# Editing a minibinder against a methyltransferase-related protein

The binder covered a patch of helix and neighbouring loops on a methylated-DNA--protein-cysteine methyltransferase-related protein from Spirochaetales. The helical part of this surface mixed small and hydrophobic side chains with acidic ones, while a loop alongside offered further nonpolar contacts.

Target sequence (possibly one domain of the protein): MTELTARIIEEIRAVPPGRVASYGEIARRAGNPRGARQVVRVLHSYSASCNLPWHRILGKDGKIRLPPGGGLEDQAALLSGEGIELKVSRNGEEIRVDMGRYGGITP

Starting binder, 82 residues: QNYRNKAFIEFLKKNLRKVKRKLRRKEIRGEITKRERKFLKLAEKVLKRLEGENGEEFFKKLRKNGLHHKLFRLILKFLNIR

Here is the predicted structure of the unmutated complex.
């Protein structure tokens, strides 16, 4: 495991229940501000093995990007269970989180 | 993965209780549609099974057929979560 990967993992773990962070914010906090794709790769590779709170990491627009039937509902249920309000499109296929309200990893 | 199932079950229970309350109010006011009455019956049946002693086993059956996703979306659409 590289030093950068370890820093990304620690920043992901630092997102508390009821809060969210963007991929770019995690990358910036890990010391690689252009590394949002690396954060996505770390989530894919390490979420299960390191038990990461992957559901708390979203794009900066707050859209849940996992497909319907492929994780969208699971991520939404996990976030809702932490008290995060969900914004749902009319057809139920697009779910967003208000990143301004629930983002910002300031204690 | 049991934590995802637990979160999903709790989401379903919480929101089916809301669906049931809203639809019963409409029924009392005489405003319930035929489609909504069918949804009320479904909500009552599913909630009873999820709250029962074998709720996790029942949820696993819902999940196997993808019915939990369909129910999730019907709930969100009905409750108009904003």
């Amino acid at each position: 495991m590289t030093e950068l990967t370890a820093r990304i993992i620690e920043e992901i773990r630092a997102v508390p229940p009821g809060r969210v962070a963007s991929y770019g914010e995690i990358a910036r906090r890990a010391g690689n501000p252009r590394g949002a794709r690396q954060v996505v790769r770390v989530l894919h590779s390490y979420s299960a093995s390191c038990n990461l709170p992957w559901h708390r990491i979203l794009g900066k627009d707050g859209k849940i990007r996992l497909p319907p039937g492929g994780g969208l509902e699971d991520q939404a249920a996990l976030l809702s269970g932490e008290g995060i309000e969900l914004k749902v499109s009319r057809n139920g296929e697009e779910i967003r989180v208000d990143m301004g309200r629930y983002g910002g990893i300031t204690p | 993965q049991n934590y995802r199932n637990k979160a999903f079950i709790e989401f379903l229970k919480k929101n089916l209780r809301k669906v049931k309350r809203k639809l019963r109010r409409k029924e009392i006011r005489g405003e319930i549609t035929k489609r909504e009455r069918k949804f009320l019956k479904l909500a009552e049946k599913v909630l009873k099974r999820l709250e029962g002693e074998n709720g996790e086993e029942f949820f696993k059956k819902l999940r196997k057929n993808g019915l939990h996703h369909k129910l999730f979306r019907l709930i969100l659409k009905f409750l108009n979560i904003r």

Every structure and binding effect here is a prediction model's presumably sensible estimate, and none was measured. Each variant was built on, and compared with, the best design so far, called the baseline. All edits were made in the binder.

## 1. R73Q

Arg73, in the binder's fourth helix, formed a salt bridge with target Glu73. Replacing it with glutamine left computed binding about the same, and the baseline stayed. The glutamine only grazed the target, but binder Arg63 gained a salt bridge with target Asp74 and binder His69 a hydrogen bond to target Glu73, perhaps compensating.

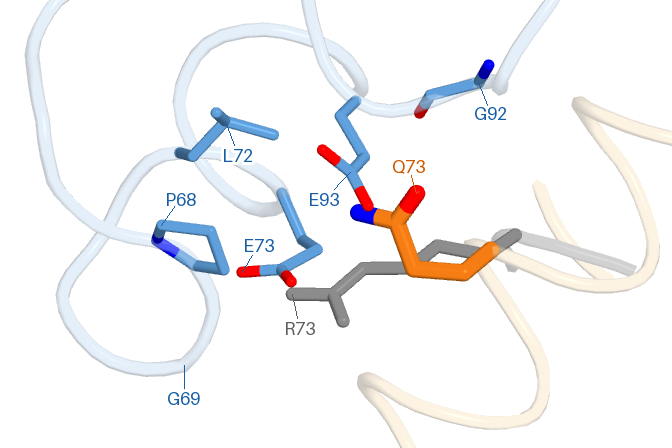
R73Q near target Pro68, Glu73 and Glu93, with the old side chain gray, the new one orange and target residues blue. The close-ups each come from a single predicted structure, whose polar contacts are dashed; the text counts only contacts that most of the models share.

## 2. Y3K and F72Y

Binder Tyr3, in the first helix, rested on target Leu78, while binder Phe72, in the fourth, lay against target Glu73, Ala76, Ala77 and Ile95. Predicted binding was weaker, so both edits were dropped. The model could not place this variant reliably. Losing a ring at position 3 or pushing a hydroxyl into a largely nonpolar site could each have been responsible.

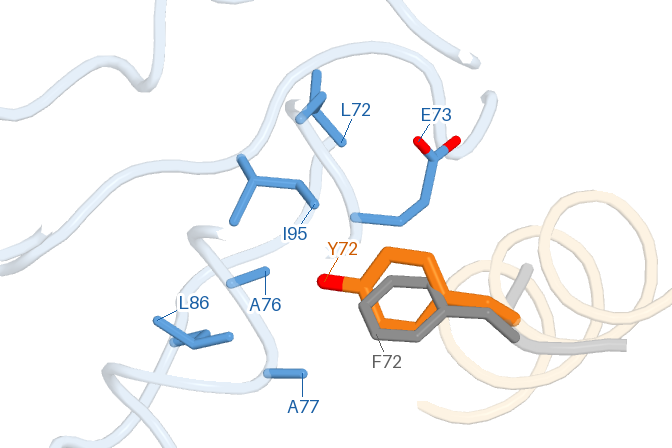
F72Y among target Leu72, Glu73, Ala76, Ala77 and Ile95.

## 3. R4V and F72I

Binder Arg4, in the first helix, leaned on target Trp54 and paired with target Asp74. Its edit came with another at binder Phe72, beside target Ile95. By the model, the variant was less likely to bind, and it was discarded. No dependable pose emerged. Valine cannot form a salt bridge and isoleucine lacks a broad, flat face, so either edit may have hurt.

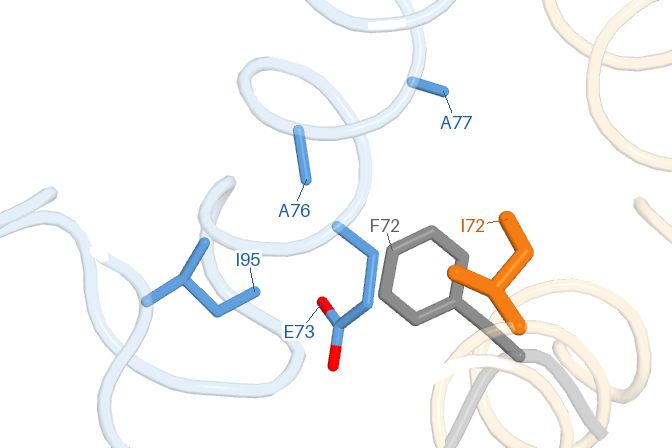
F72I beside target Glu73, Ala76, Ala77 and Ile95.

## 4. A7W and H69T

Binder Ala7 touched target Leu78 from the first helix, and binder His69 met target Gly69 and Glu73 from the fourth. Computed binding went down, leaving the baseline in place. The docking was uncertain. Tryptophan may have been too large for alanine's space, though the threonine could also have contributed.

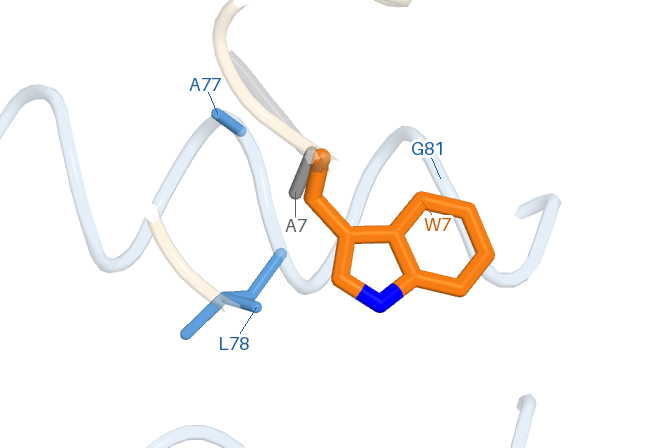
A7W near target Ala77, Leu78 and Gly81.

## 5. R73K and R82D

Binder Arg73 bridged to target Glu73, while Arg82, at the binder's tail, brushed target Glu85 and Leu86. The pair made little difference to predicted binding and was not kept. The pose shifted: the lysine merely skimmed target Gly92, the aspartate made no lasting contact, and binder His69 left target Gly69. Binder Arg63 again paired with target Asp74, possibly offsetting these losses.

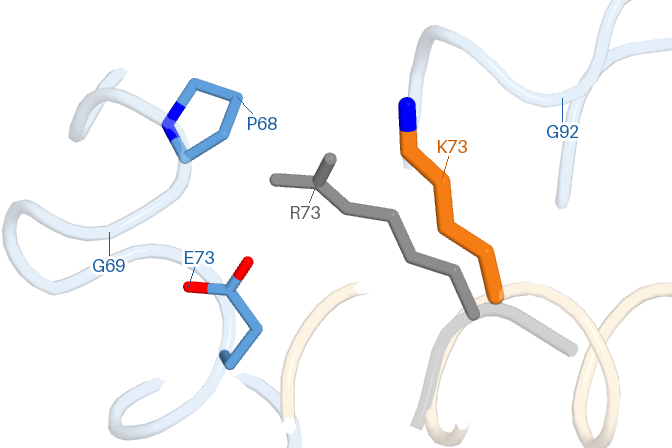
R73K near target Pro68, Gly69, Glu73 and Gly92.

## 6. F11W

Phe11, in the binder's first helix, covered target Ala77 and Ser80. With tryptophan there, predicted binding was weaker and the edit was rejected. No pose was trustworthy, but the larger ring plausibly fitted poorly so close to the target helix.

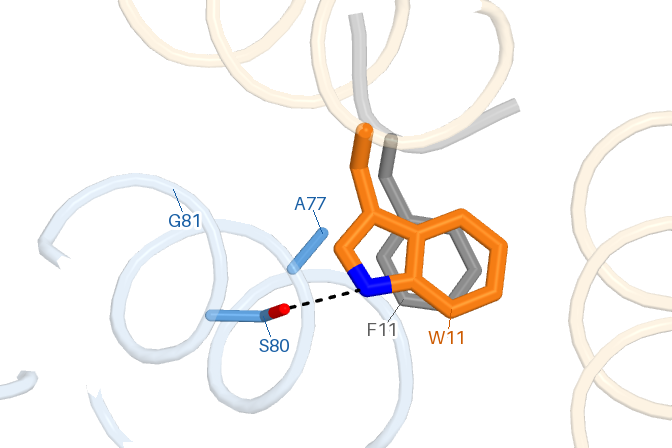
F11W beside target Ala77, Ser80 and Gly81.

## 7. F8R

Binder Phe8, a turn earlier, sat against target Glu73 and Ala77. Arginine made the design less likely to bind, by the model, and the baseline held. The complex was left unresolved. Despite the acids nearby, this position seemed to need a nonpolar side chain over the target's alanine.

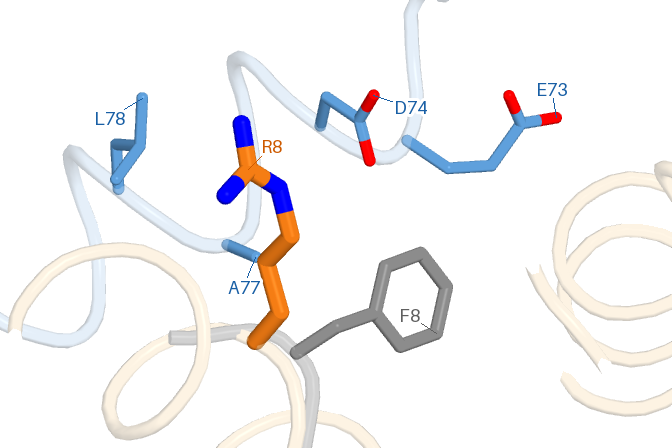
F8R near target Glu73, Asp74, Ala77 and Leu78.

## 8. H69P

Binder His69, the neighbour of target Gly69 and Glu73, became proline. Computed binding went up sharply, and this variant became the baseline.

Proline touched the same target residues. Binder Arg63 gained its salt bridge with target Asp74, while binder Arg73 lost the one with target Glu73. A similar exchange had brought no benefit in variants 1 and 5, so the contacts alone did not explain the gain. Proline's rigid ring may have steadied the early part of the fourth helix and fitted closely against the target's glycine.

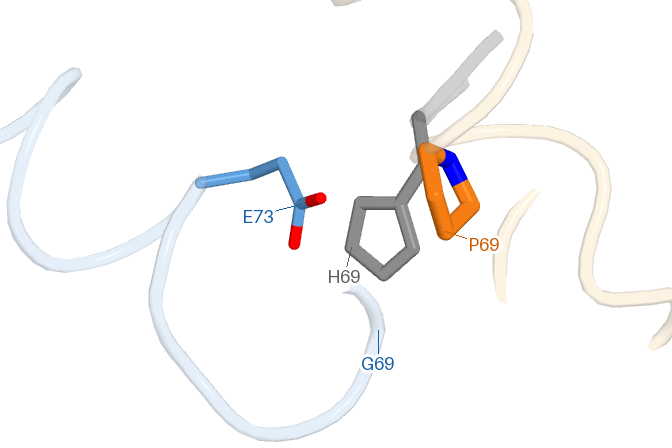
H69P against target Gly69 and Glu73.

## 9. Q1L and A7I

Gln1, at the binder's flexible start, had no stable partner, whereas binder Ala7 met target Leu78. Predicted binding was much weaker, and neither edit survived. Without a reliable pose the cause stayed open, although crowding by the branched isoleucine seemed likelier than an effect at the free end.

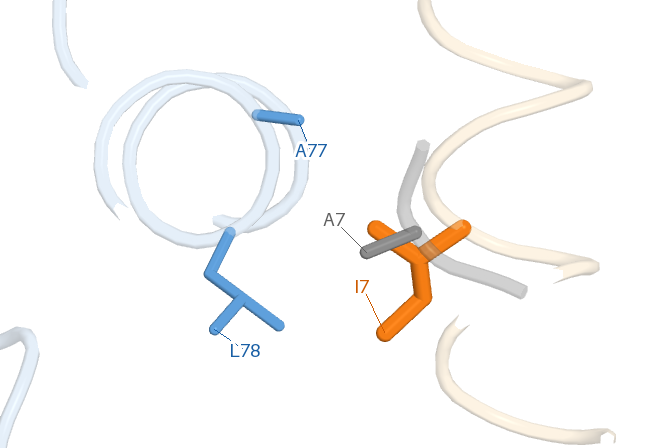
A7I beside target Ala77 and Leu78.

## 10. R73Q and L76Y

Binder Arg73 now only grazed target Pro68 and Gly92, and binder Leu76, also in the fourth helix, rested on target Val88. Computed binding hardly moved, so the baseline remained. Tyrosine kept the valine contact, glutamine stayed peripheral, and binder Asn80 reached target Arg90. The loop-facing position 76 apparently had room for a larger side chain.

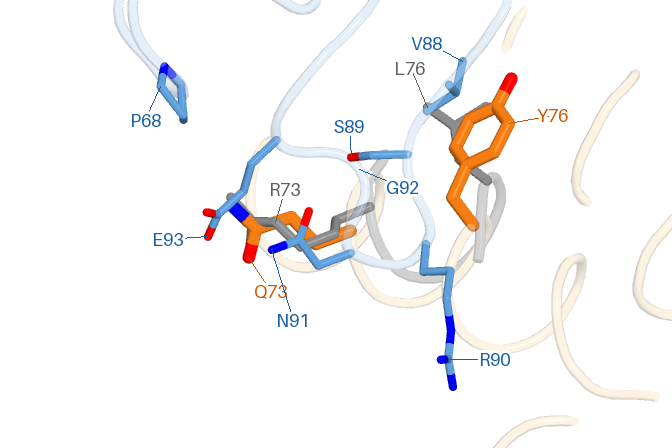
L76Y and R73Q near target Pro68 and the loop from Val88 to Glu93.

## 11. F72N and R82I

Binder Phe72 lay on target Glu73, Ala76 and Ile95, while binder Arg82 had no persistent contact. The model judged this variant far less likely to bind and gave it no convincing pose, so it was dropped. Small, polar asparagine was the stronger suspect, since it would leave a hydrophobic patch poorly covered.

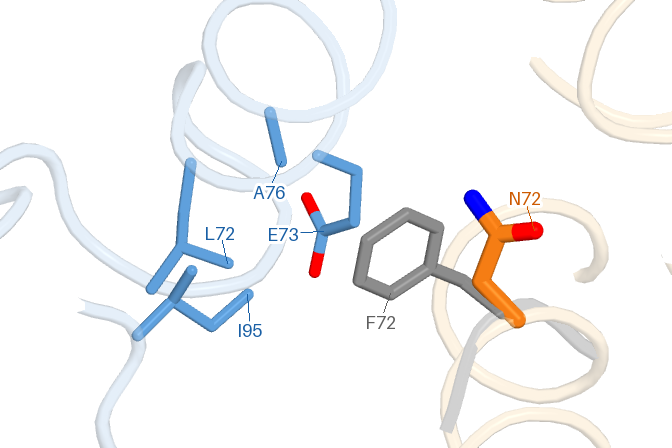
F72N among target Leu72, Glu73, Ala76 and Ile95, with the variant laid onto the earlier design's pose.

## 12. R4K and L76M

Binder Arg4 lay against target Trp54 and Asp74, and binder Leu76 against target Val88. Together the edits made predicted binding much stronger, and both entered the baseline.

Lysine and methionine kept their predecessors' partners, and binder Arg73 settled onto target Gly92. Such small contact changes did not account for so large a gain. Lysine retained the positive charge near the aspartate, and flexible methionine may have followed the loop more closely, but neither was tested alone.

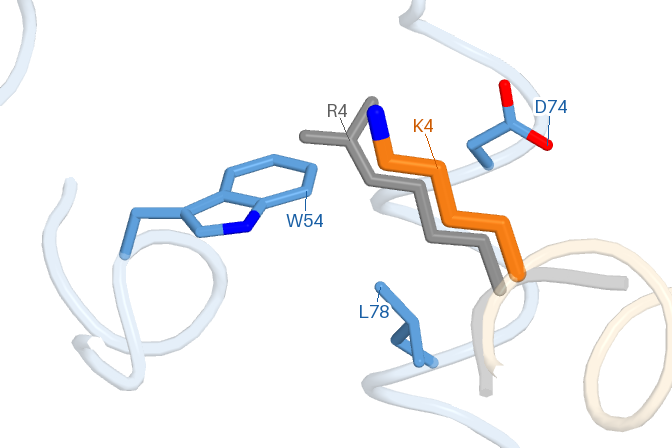
R4K near target Trp54, Asp74 and Leu78.

## 13. A7V and F72W

These edits enlarged binder Ala7, beside target Leu78, and binder Phe72, beside target Glu73, Ala76 and Ile95. Computed binding went down steeply, and the baseline was retained. The model found no secure placement. Extra bulk at either position could have held the helices away from the target.

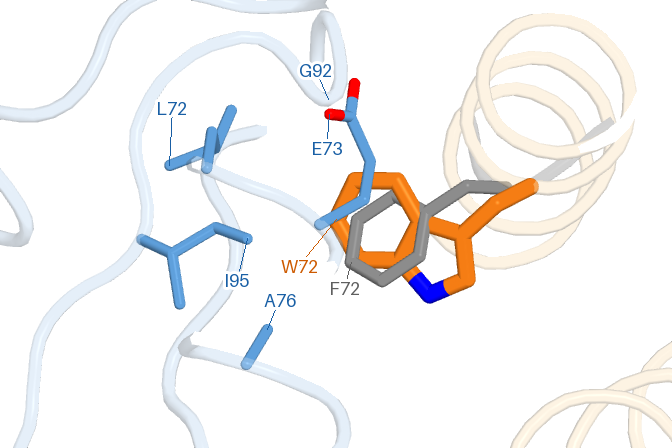
F72W among target Leu72, Glu73, Ala76, Gly92 and Ile95.

## 14. F8M and F72Y

Binder Phe8 contacted target Glu73, Asp74 and Ala77, while binder Phe72 covered target Glu73, Ala76 and Ile95. Predicted binding was far weaker, and the pair was set aside. The pose was again uncertain. Tyrosine had also appeared in variant 2, hinting that its hydroxyl was unwelcome, though methionine could have shared the blame.

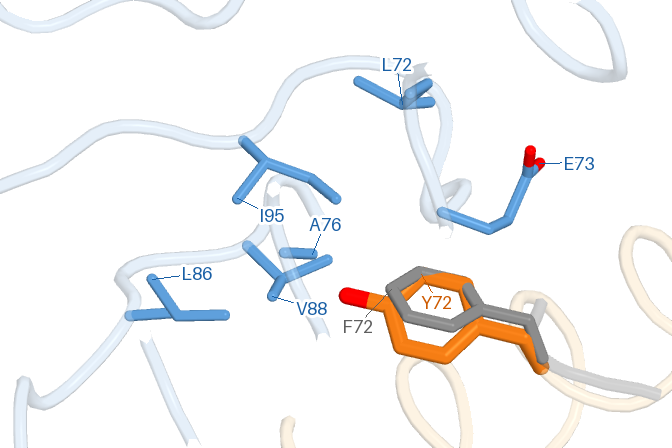
F72Y near target Leu72, Glu73, Ala76, Leu86 and Ile95.

## 15. R63Q

Arg63, in the binder's third helix, held a salt bridge with target Asp74. Swapping it for glutamine left the design much less likely to bind, by the model, so arginine stayed. Glutamine found no steady partner, and binder Lys4 lost contact with target Trp54. The charge pair probably helped anchor that side of the interface.

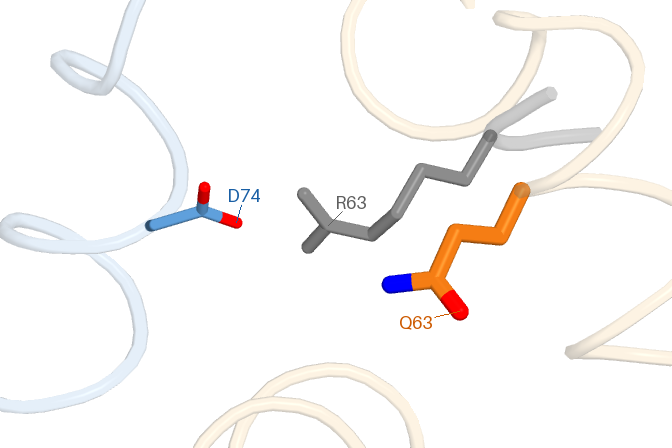
R63Q near target Asp74.

## 16. R82D

The binder's terminal Arg82 made no regular contact with the target. Reversing its charge left computed binding essentially unchanged, and the edit was not adopted. Aspartate also stayed clear, suggesting that the tail contributed little.

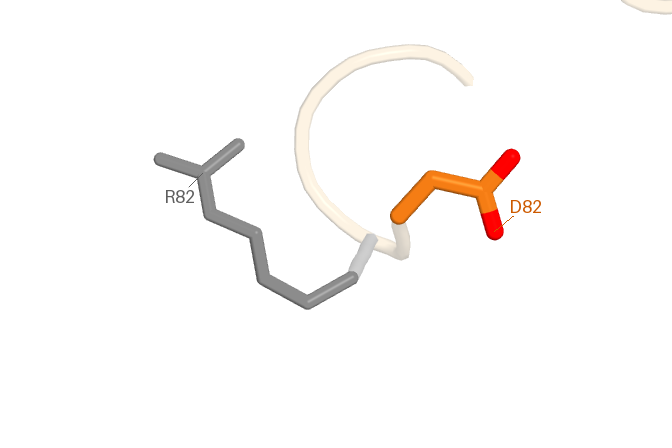
R82D, with no target residue close enough to be drawn.

## 17. R73K

In this baseline, binder Arg73 paired with target Glu73 and touched target Gly92. Predicted binding with lysine was comparable, so arginine remained. Lysine kept the glycine contact and bridged to target Glu93 instead. Binder Phe72, Met76 and Lys77 gained contacts with target Leu72, Leu86 and Gly92, respectively, showing that added contacts need not improve a prediction.

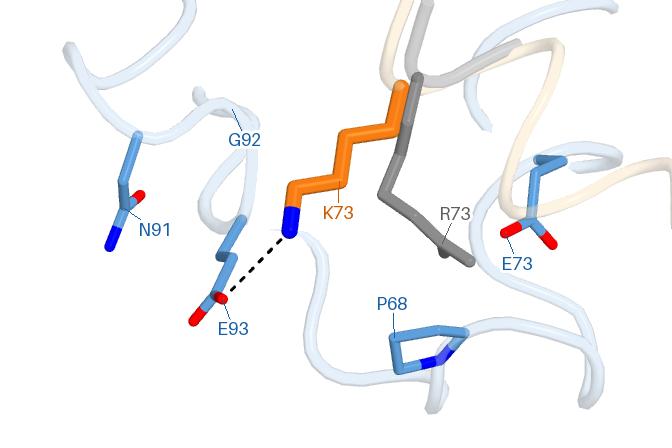
R73K near target Pro68, Glu73, Gly92 and Glu93.

## 18. F8L and L79I

Binder Phe8 touched target Glu73, Asp74 and Ala77, while Leu79, late in the binder's fourth helix, had no consistent contact. Computed binding went up, and both edits joined the baseline.

Leucine stayed on target Glu73 and Ala77, and isoleucine reached target Val88. Binder Phe11, His68 and Pro69 gained target Leu86, Glu73 and Pro68, respectively, while binder Arg73 left target Gly92. A smaller nonpolar residue at position 8 may have let the helices settle closer, but the new valine contact could equally have mattered.

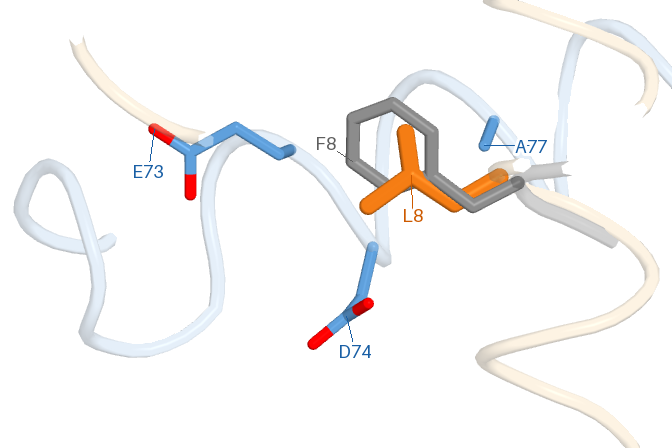
F8L against target Glu73, Asp74 and Ala77.

## 19. F59I and R73K

Phe59, in the binder's third helix, lacked a stable target contact, and binder Arg73 now lay against target Glu93 in a salt bridge. By the model, the variant was about as likely to bind, and the baseline stood. Isoleucine stayed off the target and lysine preserved the bridge, so little changed at the interface.

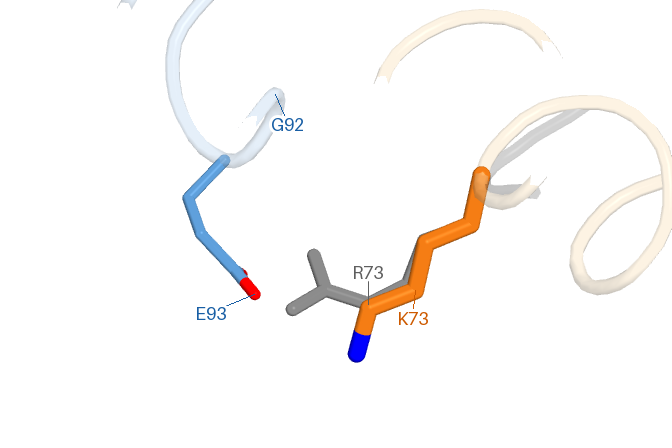
R73K beside target Gly92 and Glu93.

## What the predictions favor

The best design was variant 18, carrying R4K, F8L, H69P, L76M and L79I. Its predicted binding was far stronger than the starting binder's, and its interface was modelled with confidence.

Final binder: QNYKNKALIEFLKKNLRKVKRKLRRKEIRGEITKRERKFLKLAEKVLKRLEGENGEEFFKKLRKNGLHPKLFRLIMKFINIR

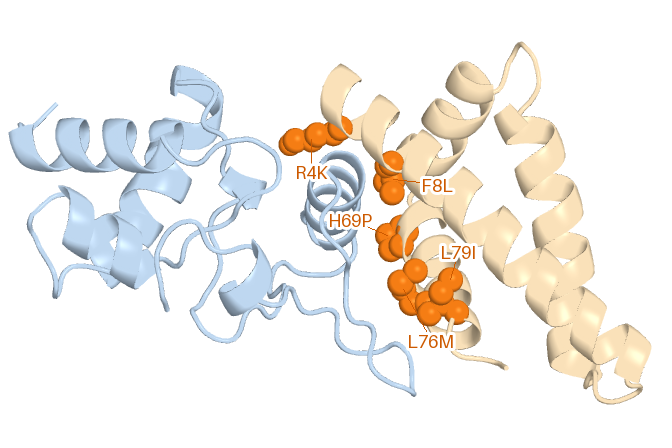
The final complex, with the target pale blue, the binder pale orange and side chains that differ from the start as orange spheres.

The predictions favored a closely fitted nonpolar centre over target Ala76, Ala77, Leu78 and Ile95, made from binder Ala7, Leu8, Phe11 and Phe72, with binder Tyr3 covering target Leu78 and hydrogen-bonding to target Trp54. Beside this centre, they favored proline at binder position 69 against target Gly69, and hydrophobic residues at binder positions 76 and 79 against target Val88.

Positive charge appeared most useful near target Asp74, where binder Arg63 made a salt bridge and binder Lys4 lay alongside target Trp54. The charge at binder positions 73 and 82 mattered little.

The edits to avoid, by the model, were arginine at binder position 8, tryptophan at 11 and neutral glutamine at 63. Every variant that enlarged binder Ala7 or replaced binder Phe72 also had weaker predicted binding, although each carried another edit, so keeping both was the cautious choice.